How does a small protein grip a surface that is partly greasy and partly charged? Our site offers aromatic and aliphatic side chains spread over helices and strands, with an arginine and a glutamate among them. A binder has to cover the nonpolar parts while giving any polar group it buries a partner in place of water.

The target is a DUF1330 domain-containing protein from Gammaproteobacteria, possibly just one domain of it: MGQITVKDYPEYIDKYGMPVASLVTKYGGEFLVASRSAEELEGEWYGNWTVVVRFPSKDAALAFYNSTEYAPLLDARTNKLSNGGNLVIVEGLHHMLYPNK

We start from a minibinder of 77 residues: SNYSKYMILQMPDGKKYRLYVETNEDFKKSGKKIIKDEKKKGDKDGFAMAAFLVYLAANKVLGDPEKAEKLFKEVLQ

Predicted structure:
Amino acid sequence: MGQITVKDYPEYIDKYGMPVASLVTKYGGEFLVASRSAEELEGEWYGNWTVVVRFPSKDAALAFYNSTEYAPLLDARTNKLSNGGNLVIVEGLHHMLYPNK
Amino acid sequence: SNYSKYMILQMPDGKKYRLYVETNEDFKKSGKKIIKDEKKKGDKDGFAMAAFLVYLAANKVLGDPEKAEKLFKEVLQ
């Protein structure tokens, strides 16, 4: 799950978003959310870009994040394409309610 | 038929498109229309989002990044 402050949206998608979508697919991931709009109902929501990617496991998510292919994309996001963000791994509800799936 | 399928692609402004996923030809035809219509709006951010959603759809349908990229490039031609 990610909250990112994107500098230039078309450049971010071209240089980061699309390459990441390919790599996410390689690691068995699927985008569930990719949106510029987050309606604040309570508190402050960080960033101007919200993403949720589901991986088949935490190990798959970490394999993606720690991959040699992701390293230059991570660097580009952090150092050029954004002004900050938060990226976390959370356990999905399906694994808690349906542990054998 | 079981393969008469489409995805709904909804833009942030509420516009909805049918992106057909039964065949690569149908995907290209409907994908090209979406890209053309969104480009004509003159909003670079909206156009980039439309392109991203079509690319995500190609990856989801094909499950193969190399094939998805090839199909997506054909949509953009």

Nothing here has been tested for binding; every structure and every effect comes from a prediction model.

The binder meets the target mainly through its second helix, with help from the third. Each mutant makes one edit to the best design so far and is compared with it.

We begin with L56A, on the binder's second helix, where the leucine rests against target F31. The edit is predicted to be neutral, and we keep the leucine. Alanine makes no lasting contact; elsewhere, binder A48 picks up target I13 and binder Y55 loses its hydrogen bond to target S22. The leucine's contact seems dispensable here.

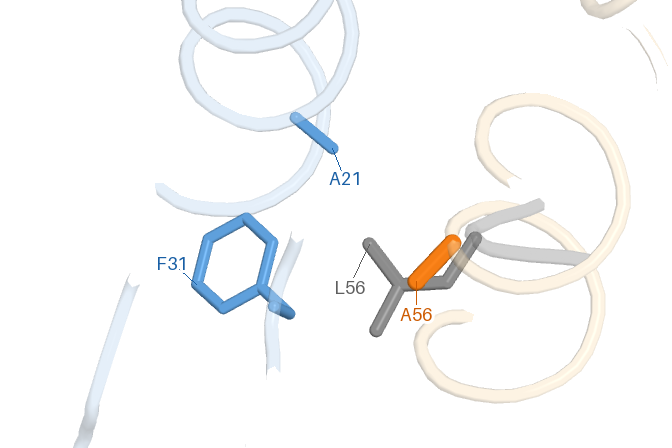
L56A near target A21 and F31, with the old side chain in gray, the new one in orange and target residues in blue. Dashes in these pictures mark polar contacts in a single prediction; the discussion ignores those that don't recur across predictions.

Next is D45L. This aspartate, earlier in the same helix, touches target Y9 and forms a salt bridge with target R36. The mutant underperforms badly in silico, and we drop it. The model cannot place it reliably, so we have no new contacts to read. Most likely the arginine needs a charged partner, which leucine cannot be.

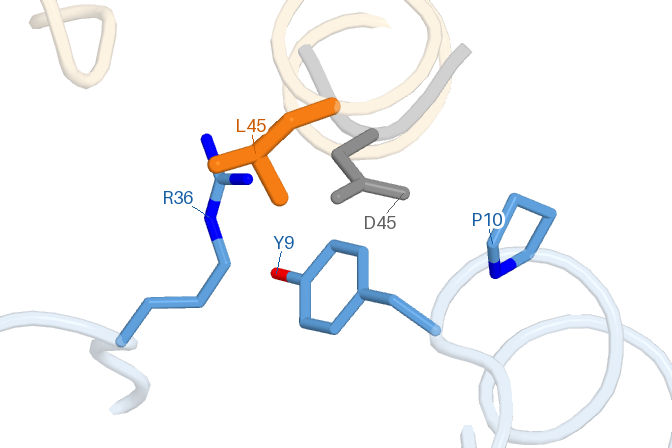
D45L laid onto the earlier design's pose, with target Y9, P10 and R36.

One turn along, M49Y replaces a binder methionine that leans on the target's W49; the shared number is a coincidence. This mutant is a better predicted binder and becomes the best design so far. The tyrosine keeps W49, reaches target Y9 and R36, and hydrogen-bonds to the backbone of target A34. A broad ring with a polar tip plausibly suits a spot where aromatic surface adjoins available backbone.

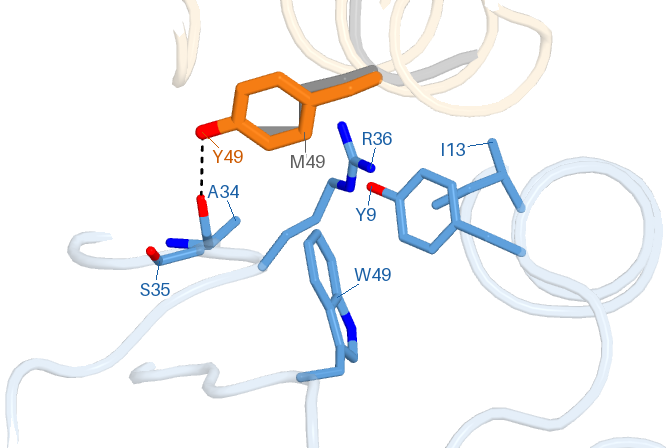
M49Y among target Y9, A34, R36 and W49.

Now F52I, in the middle of the helix, where the phenylalanine touches target I13, G17, M18, F31 and W49. The edit is predicted to be deleterious, so phenylalanine stays. Isoleucine holds only I13 and M18. It is nonpolar too, but probably too short to span the gap from the target's helix to its strands.

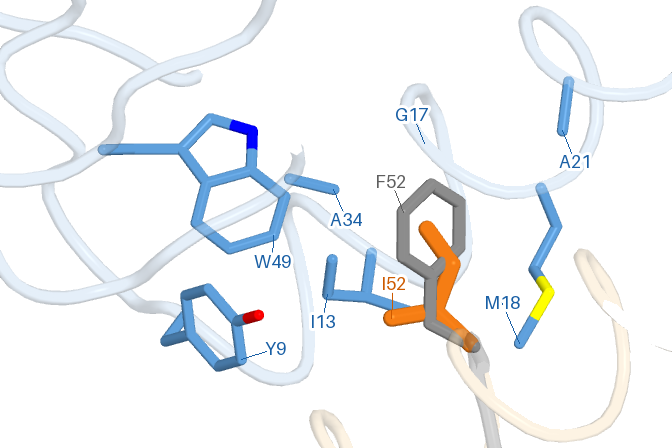
F52I with target I13, G17, M18 and W49.

K60Q edits a binder lysine that forms a salt bridge with target E30. The mutant scores level with the best design so far and is not kept. Glutamine lies against E30 and hydrogen-bonds to the backbone of target F31, while binder L56 gains target A21 and binder F52 loses F31. One polar interaction may simply substitute for another.

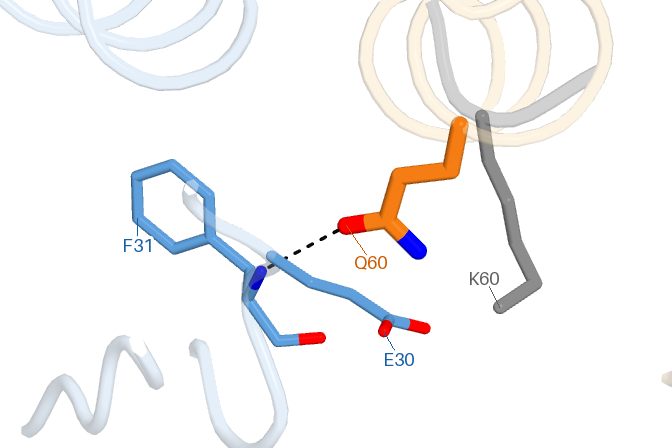
K60Q beside target E30 and F31.

With F52L we return to the binder ring that lies between target I13, G17 and M18 on one side and F31 and W49 on the other. We get a poorer predicted binder and set it aside. Leucine retains I13, M18 and W49 but misses G17 and F31. Moving the branch point apparently cannot make up for a flat ring.

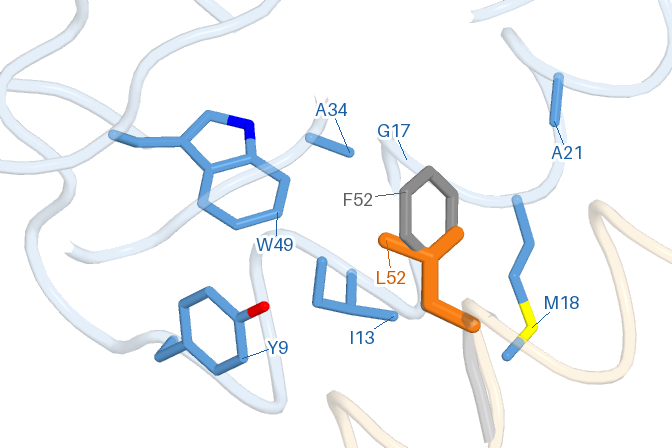
F52L with target I13, G17, M18 and W49.

Toward the end of the helix comes N59L. The asparagine touches target T25 and hydrogen-bonds to it. This edit is predicted to be beneficial, and we carry it forward with Y49. Leucine gives up the hydrogen bond but lies across target A21, S22 and T25. Covering that stretch of helix is probably worth more than a bond that water could equally supply.

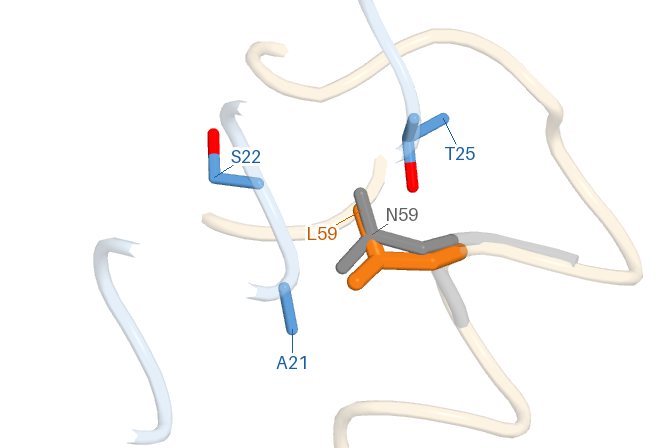
N59L against target A21, S22 and T25.

F52T is made on this updated design, where the phenylalanine touches target A21 as well as its earlier partners. The mutant scores far below the best design so far and is discarded. No trustworthy bound arrangement emerges. Presumably a small, partly polar side chain leaves this nonpolar hollow unfilled.

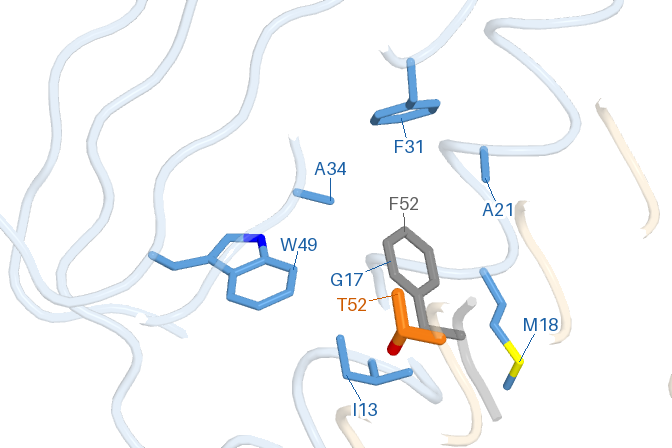
F52T with target I13, M18, A21, F31 and W49.

L59T changes the binder leucine now covering target A21, S22 and T25. The predicted effect is strongly deleterious, and leucine remains. Threonine only grazes T25. It likely lacks the reach of either leucine or asparagine, and its branching near the backbone is also less comfortable in a helix.

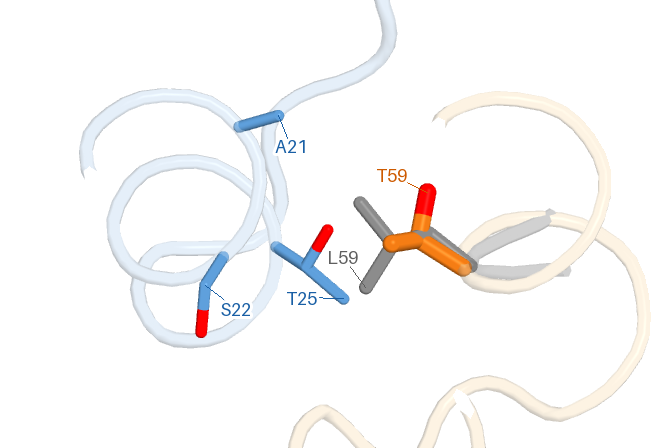
L59T opposite target A21, S22 and T25.

F52A removes the binder ring that contacts target I13, G17, M18, A21, F31 and W49. In silico this mutant underperforms by a wide margin, so we leave it behind. Alanine touches only I13. Since alanine favors helices, lost packing is the likelier explanation, as it is for the other replacements here.

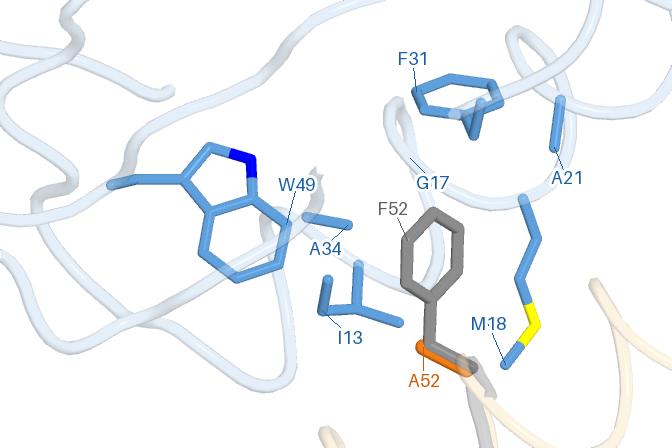
F52A with target I13, M18, A21, F31 and W49.

Then we have L56S, at the binder leucine next to target F31. It scores below the best design so far and is not adopted. Serine finds no stable partner, and binder F52 loses target M18. Alanine was tolerated, though in an earlier design, so serine's polarity or weaker helix preference may matter more than its size.

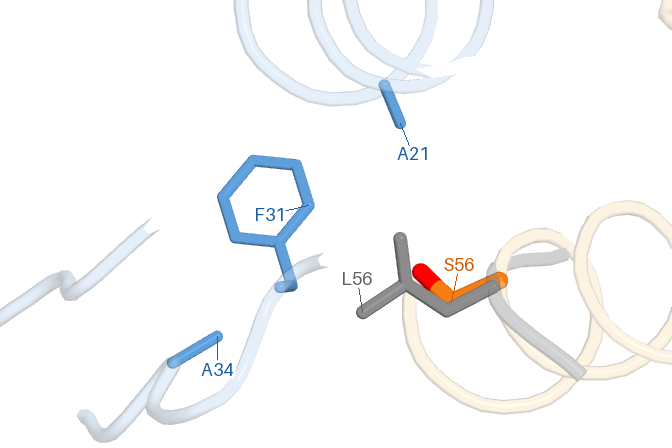
L56S near target A21, F31 and A34.

L56F puts a ring in place of that same leucine against target F31. The result is a much poorer predicted binder, and again leucine stays. The new ring touches target A21, F31 and A34, but binder D45 loses its salt bridge to R36, binder F52 loses F31, and binder L59 loses T25. The extra bulk seems to push the helix out of place, so local gains come at a cost across the interface.

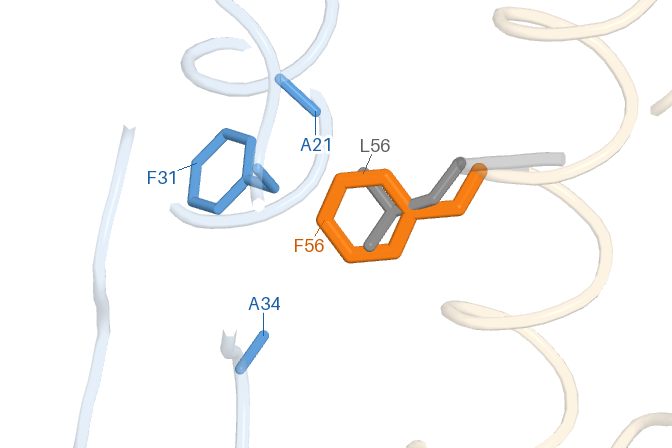
L56F with target A21, F31 and A34.

P12E takes us to a binder loop, where the proline just brushes target R36. The mutant outperforms the best design so far in silico and takes its place. Glutamate lies along R36 and forms a salt bridge with it; binder D45 now packs against that arginine too, while binder Y49 loses touch with it. Arginine can engage several acidic groups at once, which probably explains the gain.

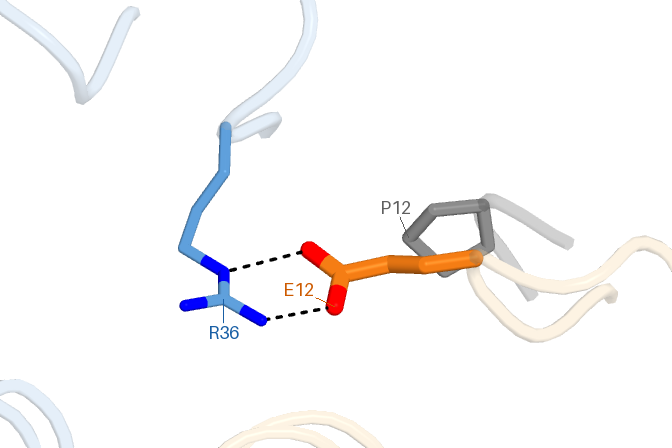
P12E beside target R36.

Back on the second helix, Y55L replaces a tyrosine lying over target M18 and A21. The prediction is essentially unchanged, and we retain tyrosine. Leucine keeps only M18, and binder E69 gains a hydrogen bond to target S22. That bond may offset the lost contact, or covering M18 may be enough.

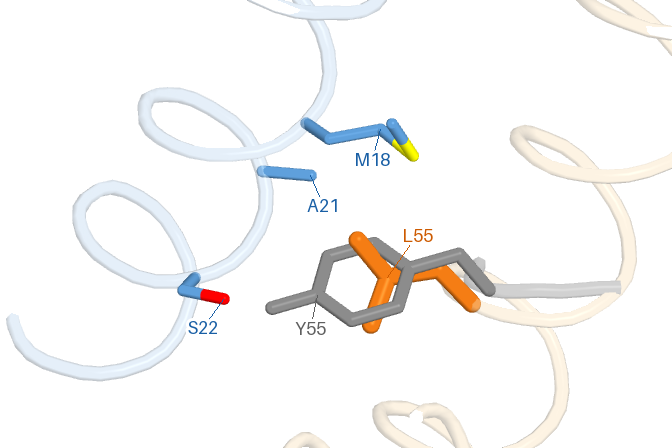
Y55L with target M18, A21 and S22.

E69Q is on the binder's third helix, at a glutamate with no consistent target contact in the best design so far. This edit is predicted to be neutral and is not carried forward. Glutamine makes no regular contact either, although binder Y55 regains its hydrogen bond to target S22. The charge here appears to matter little.

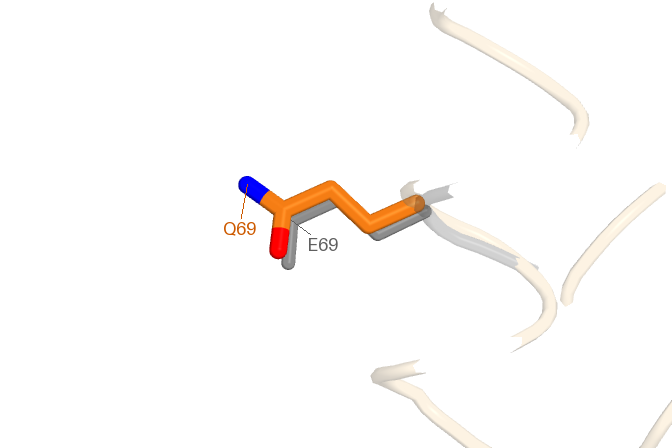
E69Q, with no target residue close enough to be drawn.

F72Y adds a hydroxyl to a third-helix ring that sits against target M18. The mutant scores about the same, so we keep phenylalanine. Tyrosine makes the same contact, suggesting that the ring does the work and the hydroxyl is merely tolerated.

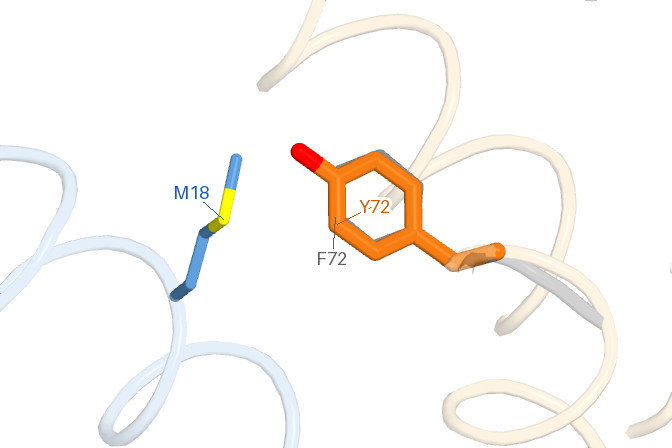
F72Y against target M18.

The best design overall therefore carries P12E, M49Y and N59L. It is a far better predicted binder than the starting design, and its interface is modelled with confidence: SNYSKYMILQMEDGKKYRLYVETNEDFKKSGKKIIKDEKKKGDKDGFAYAAFLVYLAALKVLGDPEKAEKLFKEVLQ

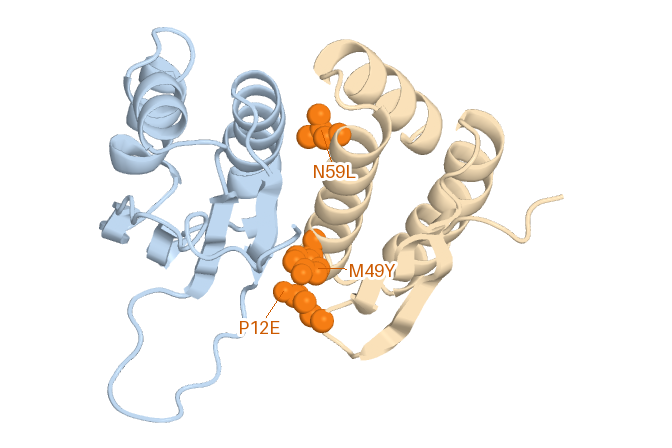
The whole final complex, with the target in pale blue, the binder in pale orange and side chains that differ from the start as orange spheres.

So what does this target want? The predictions favor a large aromatic ring at binder position 52, bridging target I13, G17 and M18 to F31 and W49. They favor tyrosine at 49, meeting target Y9, W49 and the backbone of A34, and a nonpolar side chain with leucine's reach at 59, across target A21, S22 and T25. Around target R36 they favor acidic residues, aspartate at binder position 45 and glutamate at 12.

There is more freedom elsewhere on the binder. Position 56 accepts a modest nonpolar side chain, 55 takes tyrosine or leucine, and 72 takes phenylalanine or tyrosine. At 60 and 69, glutamine does about as well as the charged residue. What the predictions warn against is shrinking 52, shortening 59 to threonine, swapping the acid at 45 for a hydrophobic group, and putting either serine or a bulky ring at 56.